# Substitutions in a minibinder against AlaX-M

The target was the alanyl-tRNA editing protein AlaX-M from *Saccharolobus solfataricus*.

Target sequence: MTEELYLKDSYIKEFEGRVVRIEGNYVILDKTAFYPGGGGLDNDTGFLVNEKGERISVTEVKRGENGEILHKIDQNGSLNVNEKVIGTIDWDRRYRMMRLHTASHIVAALAYRKFGALITGGHISPEQAKDDFNVENKDTLIELINEANEIIKKDIELKIYFLPREEALMIPAIVKLAGRNPPQIPIWRIVEIPGIDIQADGGPHVKNTKEIGEIVLLKVENKGKGRKRVYYTVKP

Starting minibinder sequence: SLRERYRRRLEELFEELLEEAARRGEEERAERFVRFLERVFDEADDVETYRRAVEAARWLLDELRR

The two are predicted to dock like this:
């Protein structure tokens, strides 16, 4: 069982771990700050430093069938079971995804408020976010982006907490986003941007909306029947 | 078994949680949460729920220590 340090603090970017198991090119550690992906977000990359001081790239991170975190390394035979390692996340990659992830919650909230639209097909890479939703034209989308940027300036602290599923489903905003088939898991992790958005969510976020910076619209693709695929990023 | 490994971790967290809650005067909150997580875990047959229960217990422990 891997201790998932990113659940405690999204800002942990360097950690000490111990090799518990090796399966081909994948290493399982006793604890890790590497995010394995999920919720539309890409996984982390980075490196491990072994006891000899050798730097070993982590090129992929994923969750295994047993709930363990699998770290794909680029140097077979460079690590041994029970060896201590120092892990370092590609922080520019992670922090950009944290900024975009929190931004996507604001965008989702505004899409619903302004258009009655639910976002589907969401994806977040370090470079951009992509969301599909109904919007009639680019001008109303630009207005949404401008409003999102005004919300960011309000310096809002995020809240993260856990609720029984029954209690989460009593919150109207969550029920609307959950749709007809709410997740069956009996314990929900809630990410709240007070006054703006409440969602069930498992990925890393920034602590305060000001860290997002500025949301910039990149492009819009028509997907038919009023549905758009909207690409945006954050600056700086 | 995998379930047994998660159960042991959860019980360790419960011990720490109840000790911290006693120090903070938060016994009722902690006991209620522990009962909830025990029920959920005992009724579950999936790894995702086991993991989420451990995550939730750790979250409350961190909250009480803050």
């Amino acid at each position: 069982m891997t201790e998932e340090l990113y659940l405690k603090d999204s800002y942990i970017k360097e950690f000490e771990g111990r090799v518990v198991r090796i399966e081909g090119n994948y290493v399982i550690l006793d604890k890790t700050a590497f995010y394995p992906g999920g919720g539309g977000l890409d996984n982390d990359t980075g490196f491990l430093v072994n006891e000899k001081g050798e730097r070993i790239s982590v090129t992929e991170v994923k969750r295994g069938e047993n709930g363990e975190i699998l770290h794909k390394i680029d140097q077979n035979g460079s690590l041994n079971v029970n060896e201590k390692v120092i892990g370092t996340i590609d922080w520019d990659r992670r922090y950009r995804m944290m900024r975009l992830h929190t931004a996507s919650h604001i965008v989702a909230a505004l899409a619903y408020r302004k258009f009655g639209a639910l976002i589907t097909g969401g994806h977040i890479s370090p470079e951009q976010a992509k969301d599909d939703f109904n919007v009639e034209n680019k001008d109303t989308l630009i207005e949404l982006i401008n409003e999102a940027n005004e919300i960011i300036k309000k310096d809002i602290e995020l809240k993260i907490y856990f609720l029984p599923r029954e209690e989460a489903l009593m919150i109207p905003a969550i029920v609307k986003l959950a749709g007809r088939n709410p997740p069956q898991i009996p314990i929900w992790r809630i990410v709240e941007i007070p006054g703006i958005d409440i969602q069930a969510d498992g990925g890393p976020h920034v602590k305060n909306t000001k860290e997002i910076g500025e949301i910039v619209l990149l492009k819009v693709e028509n997907k038919g029947k009023g549905r758009k695929r909207v690409y945006y990023t954050v600056k700086p | 078994s995998l379930r047994e490994r998660y159960r042991r971790r959860l019980e360790e967290l419960f011990e720490e949680l109840l000790e911290e809650a006693a120090r903070r005067g938060e016994e009722e909150r902690a006991e209620r949460f522990v009962r909830f997580l025990e029920r959920v875990f005992d009724e579950a047959d999936d790894v995702e729920t086991y993991r989420r229960a451990v995550e939730a217990a750790r979250w409350l422990l961190d909250e009480l220590r803050r």

All structures and binding outcomes described here were predicted by computation, and none was measured.

## 1. F36→W, R52→M and R58→Y

The first candidate combined F36→W in binder helix 2 with R52→M and R58→Y in helix 3, and slightly outperformed the starting design in silico. The larger W36 kept the contacts with target P164 and I187 and also reached L163. M52 stayed against target F162 and I187, exchanging the arginine's I185 contact and hydrogen bond to the I187 backbone for packing against R189. Y58 removed a positive charge near target K8, lay against L7 and K8, and hydrogen-bonded to E3. Broader packing and less repulsion may both have contributed, and all three substitutions were carried forward.

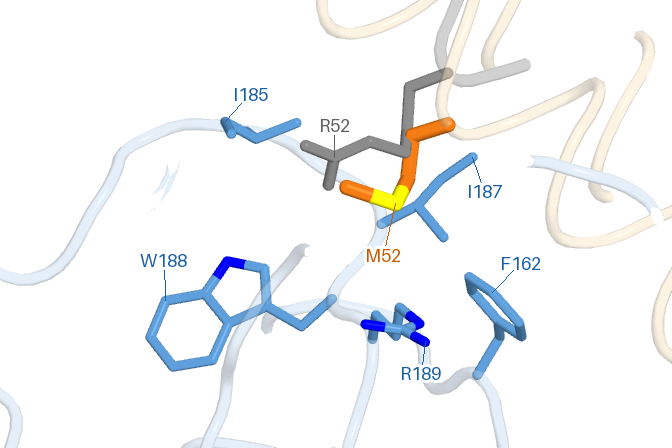
Binder R52→M is shown with target F162, I185, I187, W188 and R189, with the old side chain gray, the new one orange and target residues blue. The close-ups each come from a single predicted structure, whose polar contacts are dashed; the text counts only contacts that most of the models share.

## 2. R9→E, R23→E and M52→I

Together, R9→E and R23→E in helix 1 and M52→I were predicted to impair binding slightly, and were not kept. Binder R9 had touched target M1 and formed a salt bridge with E3, whereas glutamate placed a like charge beside E3, a plausible cost. I52 retained target F162 and I187 and traded R189 for I185 and W188. Position 23 had no lasting contact in either form.

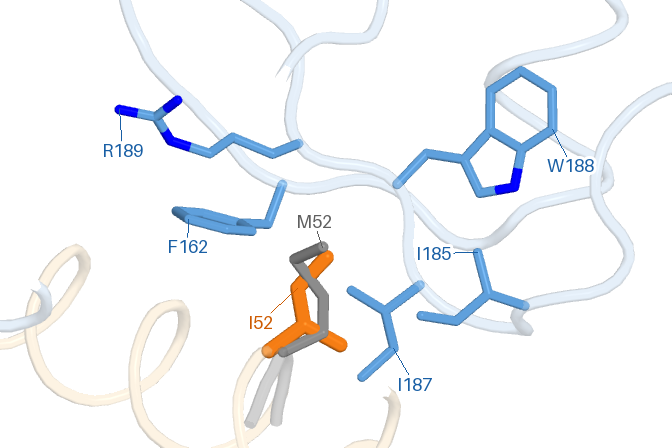
Binder M52→I is shown with target F162, I185, I187, W188 and R189.

## 3. M52→Y

On its own, M52→Y left predicted binding about unchanged. Tyrosine still met target I187 and R189 but touched I185 in place of F162, while a few contacts shifted elsewhere. The position apparently had room for an aromatic ring without benefiting from it, and M52 stayed.

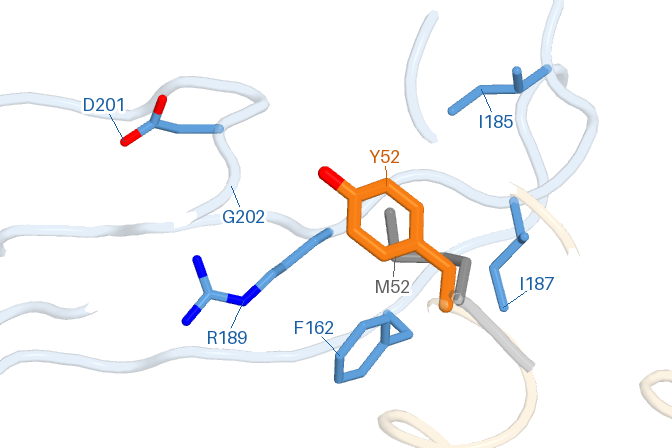
Binder M52→Y is shown with target F162, I185, I187, R189, D201 and G202.

## 4. R9→T, W36→M and E48→F

The candidate carrying R9→T, W36→M and E48→F was strongly disfavored by the calculation and was dropped. Previously, binder R9 had engaged target M1 and E3, W36 had covered target L163, P164 and I187, and E48 had rested on target I185. The new binder could not be placed reliably, so loss of the broad tryptophan ring was only one possible cause.

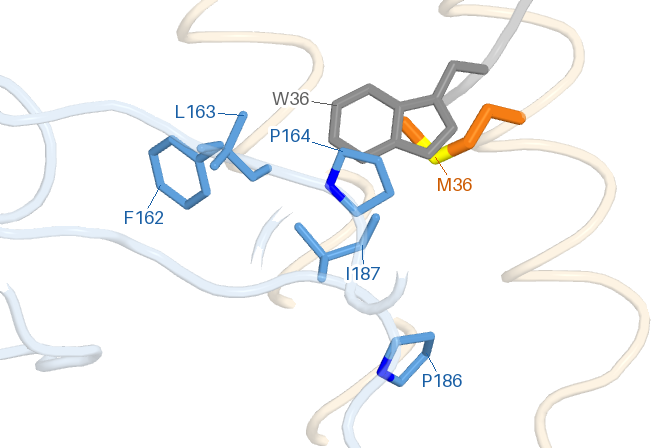
Binder W36→M is shown with target F162, L163, P164, P186 and I187.

## 5. R5→E

The single substitution R5→E in helix 1 was predicted to improve binding and joined the best design so far. Arginine had packed against target M1, which glutamate only grazed, so the contacts did not explain the gain. A negative charge might have better suited the target's nearby amino terminus.

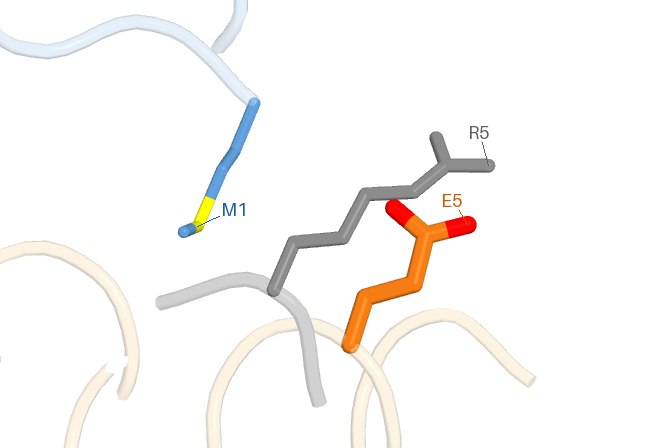
Binder R5→E is shown with target M1.

## 6. W36→Y

W36→Y alone was expected to hurt binding severely. Tryptophan had lain across target L163, P164 and I187, and with tyrosine the binder's position became uncertain. This nonpolar patch probably suited the large indole better than a smaller ring ending in a hydroxyl group. W36 was retained.

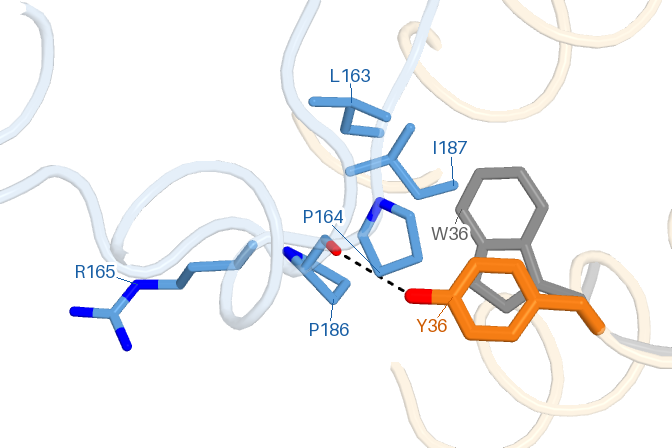
Binder W36→Y is shown with target L163, P164, R165, P186 and I187.

## 7. V40→L, Y58→E and W59→V

With V40→L, Y58→E and W59→V, the candidate underperformed by a wide margin in silico and was set aside. Binder V40 had contacted target P186 and I187, Y58 target E3 and K8, and W59 target Y161 and F162. No dependable arrangement emerged afterwards. Reduced aromatic packing, a negative charge near target E3 or crowding at position 40 could each have been responsible.

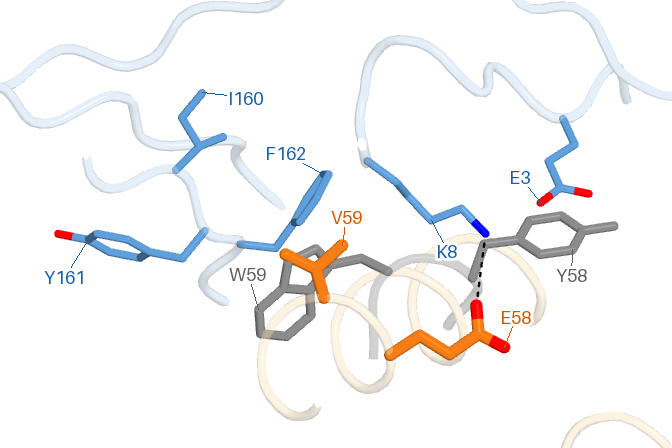
Binder W59→V and Y58→E are shown with target E3, K8, I160, Y161 and F162.

## 8. V47→T, T49→M and W59→D

The helix 3 substitutions V47→T, T49→M and W59→D were predicted to impair binding greatly, and none was adopted. Binder V47 had only brushed target N66 and G67, while T49 had sat against target P186. The new complex was too uncertain to interpret, although a short, charged aspartate seemed a poor replacement for W59 against the rings of target Y161 and F162.

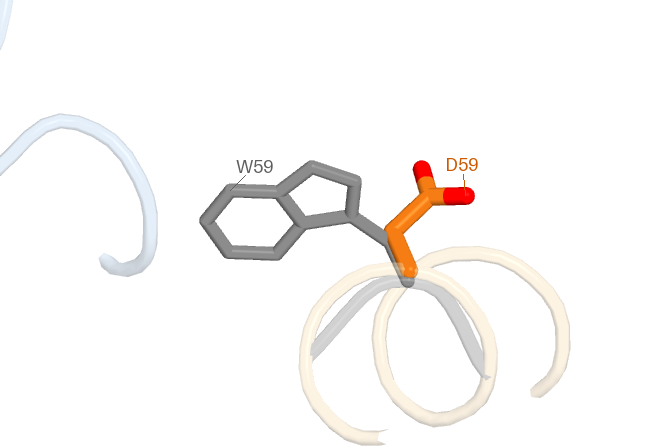
Binder W59→D is shown with the old binder superimposed on the new pose and no target residue near enough to draw.

## 9. W36→Y, T49→I and M52→Q

Combining W36→Y with T49→I and M52→Q was heavily disfavored by the calculation, leaving the best design so far unchanged. The replaced residues had together covered target F162 to P164 and I185 to I187, and no trustworthy binding mode was found without them. Since W36→Y had caused a large predicted loss alone, this said little about the other two substitutions, except that they did not rescue it.

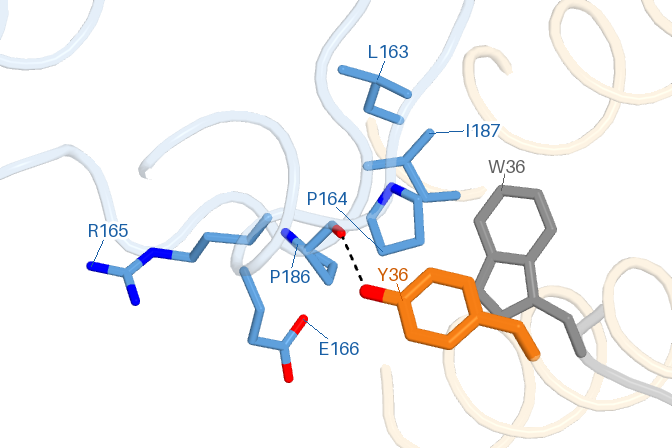
Binder W36→Y is shown with target L163, P164, R165, E166, P186 and I187.

## 10. E48→S, E55→F and A56→R

E48→S, E55→F and A56→R, all in helix 3, were jointly expected to hurt binding greatly and were discarded. The original residues had touched target I185, L7 and F162, respectively, and their replacements could not be located with confidence. A long, charged arginine may not have fitted where alanine met the target ring, but that substitution was not tested alone.

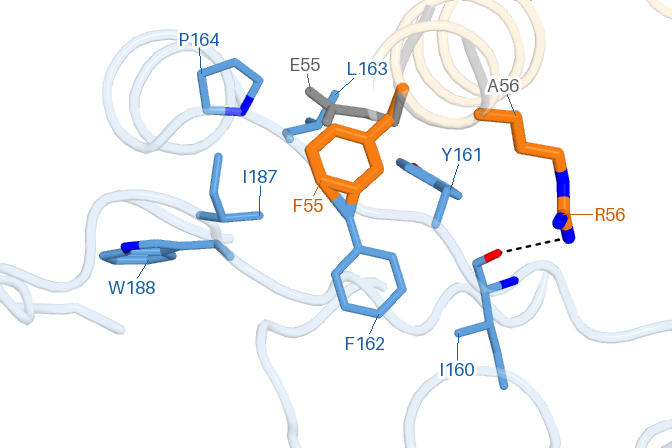
Binder E55→F and A56→R are shown with target I160 to P164, I187 and W188, with the old binder superimposed on the new pose.

## 11. R9→K, E38→Q and E55→Q

The candidate with R9→K, E38→Q and E55→Q outperformed the best design so far in silico and replaced it. Binder Q55 kept the contact with target L7, added packing against E4 and hydrogen-bonded to the backbone of T2 and E4. Unlike glutamate, glutamine can donate hydrogen bonds and brings no negative charge to this acidic segment, making it a likely, though unisolated, contributor.

K9 still touched target M1, and position 38 in helix 2 still lacked a stable contact. Binder Y58 lost its hydrogen bond to target E3 and its contact with target K8, which instead packed against binder D62 and accepted a backbone hydrogen bond from binder R66.

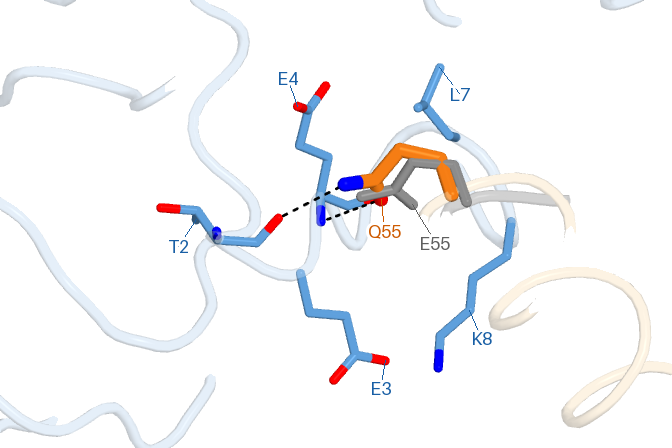
Binder E55→Q is shown with target T2, E3, E4, L7 and K8.

## 12. L2→V, F14→Y and E27→P

L2→V, F14→Y and E27→P were together neither favored nor disfavored by the calculation, and were not carried forward. Valine preserved leucine's contact with target N66 at the start of helix 1, while positions 14 and 27 never engaged the target consistently. Binder E5 and K9 lost target M1, and W36 lost target F162, with no evident net cost.

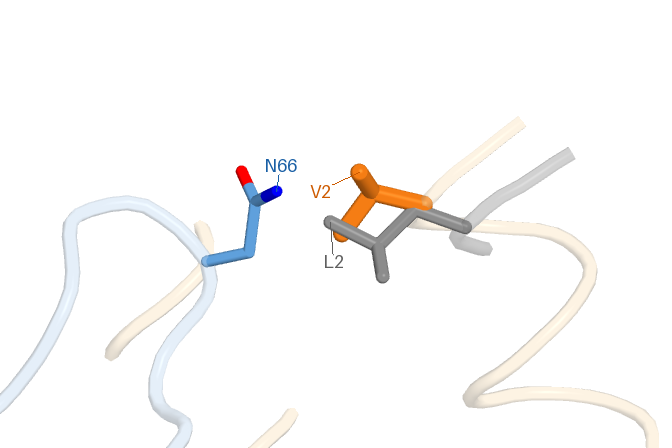
Binder L2→V is shown with target N66.

## 13. W36→L, M52→R and Q55→A

Introducing W36→L, M52→R and Q55→A was predicted to impair binding sharply, so the candidate was rejected. Where W36 had spanned target F162, L163, P164 and I187, leucine reached only P164. R52 hydrogen-bonded to the target I187 backbone but left F162. A55 packed against target L7 and F162 but could not make glutamine's hydrogen bonds. Helix 1 also exchanged its contacts with target N66 for new ones with M1 and E3, which apparently did not compensate.

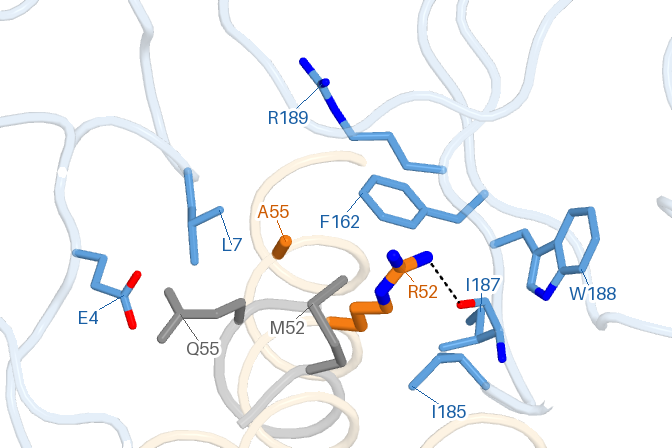
Binder M52→R and Q55→A are shown with target E4, L7, F162, I185, I187, W188 and R189.

## 14. V47→P, M52→R and Q55→A

When M52→R and Q55→A were paired with V47→P, the candidate underperformed in silico and was not retained. Positions 52 and 55 changed contacts as in candidate 13, and proline lost valine's contact with target N66. W36 remained, though it no longer reached target F162. The milder loss was consistent with the value of tryptophan, although the two candidates also differed at position 47.

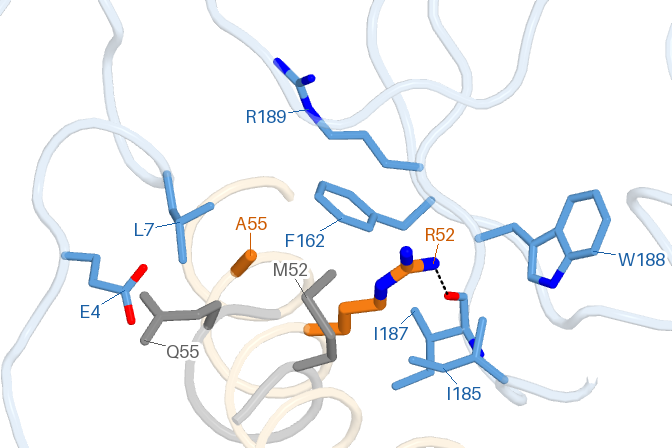
Binder M52→R and Q55→A appear beside target E4, L7, F162, I185, I187, W188 and R189.

## 15. T49→L, M52→V and R66→K

The set T49→L, M52→V and R66→K was strongly disfavored by the calculation and was not adopted. L49 added target I185 and I187 to threonine's P186 contact, but the shorter V52 lost target F162, and the terminal K66 lost the hydrogen bond to the target K8 backbone. Binder W36 and E48 also parted from target F162 and I185, respectively. The bulkier L49 may have disturbed its neighbors, though the contacts did not clearly account for so large a loss.

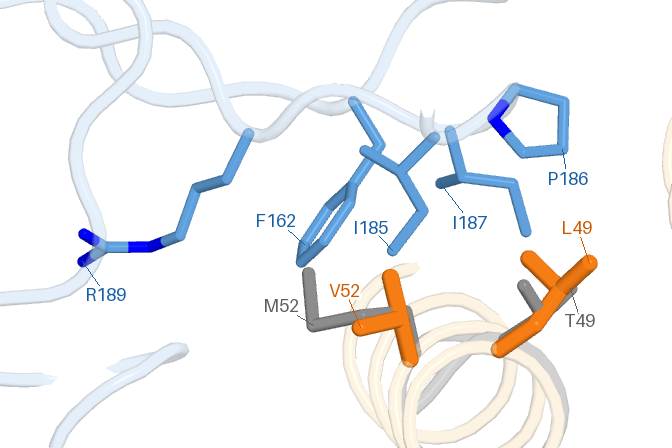
Binder M52→V and T49→L are shown with target F162, I185, P186, I187 and R189.

## The resulting design and the target's preferences

Candidate 11 was the best overall. It carried R5→E, R9→K, F36→W, E38→Q, R52→M, E55→Q and R58→Y, far outperformed the starting design in silico and had a confidently predicted interface.

Final sequence: SLREEYRRKLEELFEELLEEAARRGEEERAERFVRWLQRVFDEADDVETYRMAVQAAYWLLDELRR

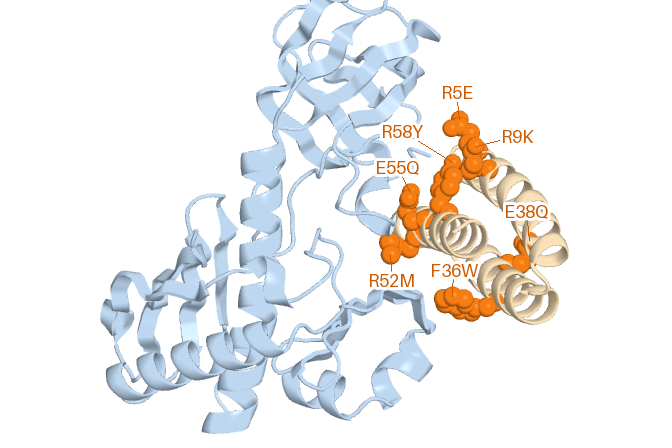
The whole final complex is shown with the target pale blue, the binder pale orange and side chains that differ from the start as orange spheres.

The predictions favored broad nonpolar coverage of target Y161 to P164 and I185 to I187. The clearest preference was for tryptophan at binder position 36. W59, the compact V40, T49 and A56, and methionine or tyrosine at 52 completed this surface, although the evidence for positions 40, 49, 56 and 59 came only from combined substitutions. Near the target's amino terminus, the favored designs had a neutral hydrogen-bonding glutamine at binder position 55, glutamate at 5, lysine or arginine at 9 and tyrosine at 58.

The calculation disfavored every candidate that replaced W36 or W59 with a smaller residue. It also disfavored combinations that enlarged binder positions 40, 49 or 56, reduced Q55 to alanine, or put glutamate at 9 or 58, near target E3.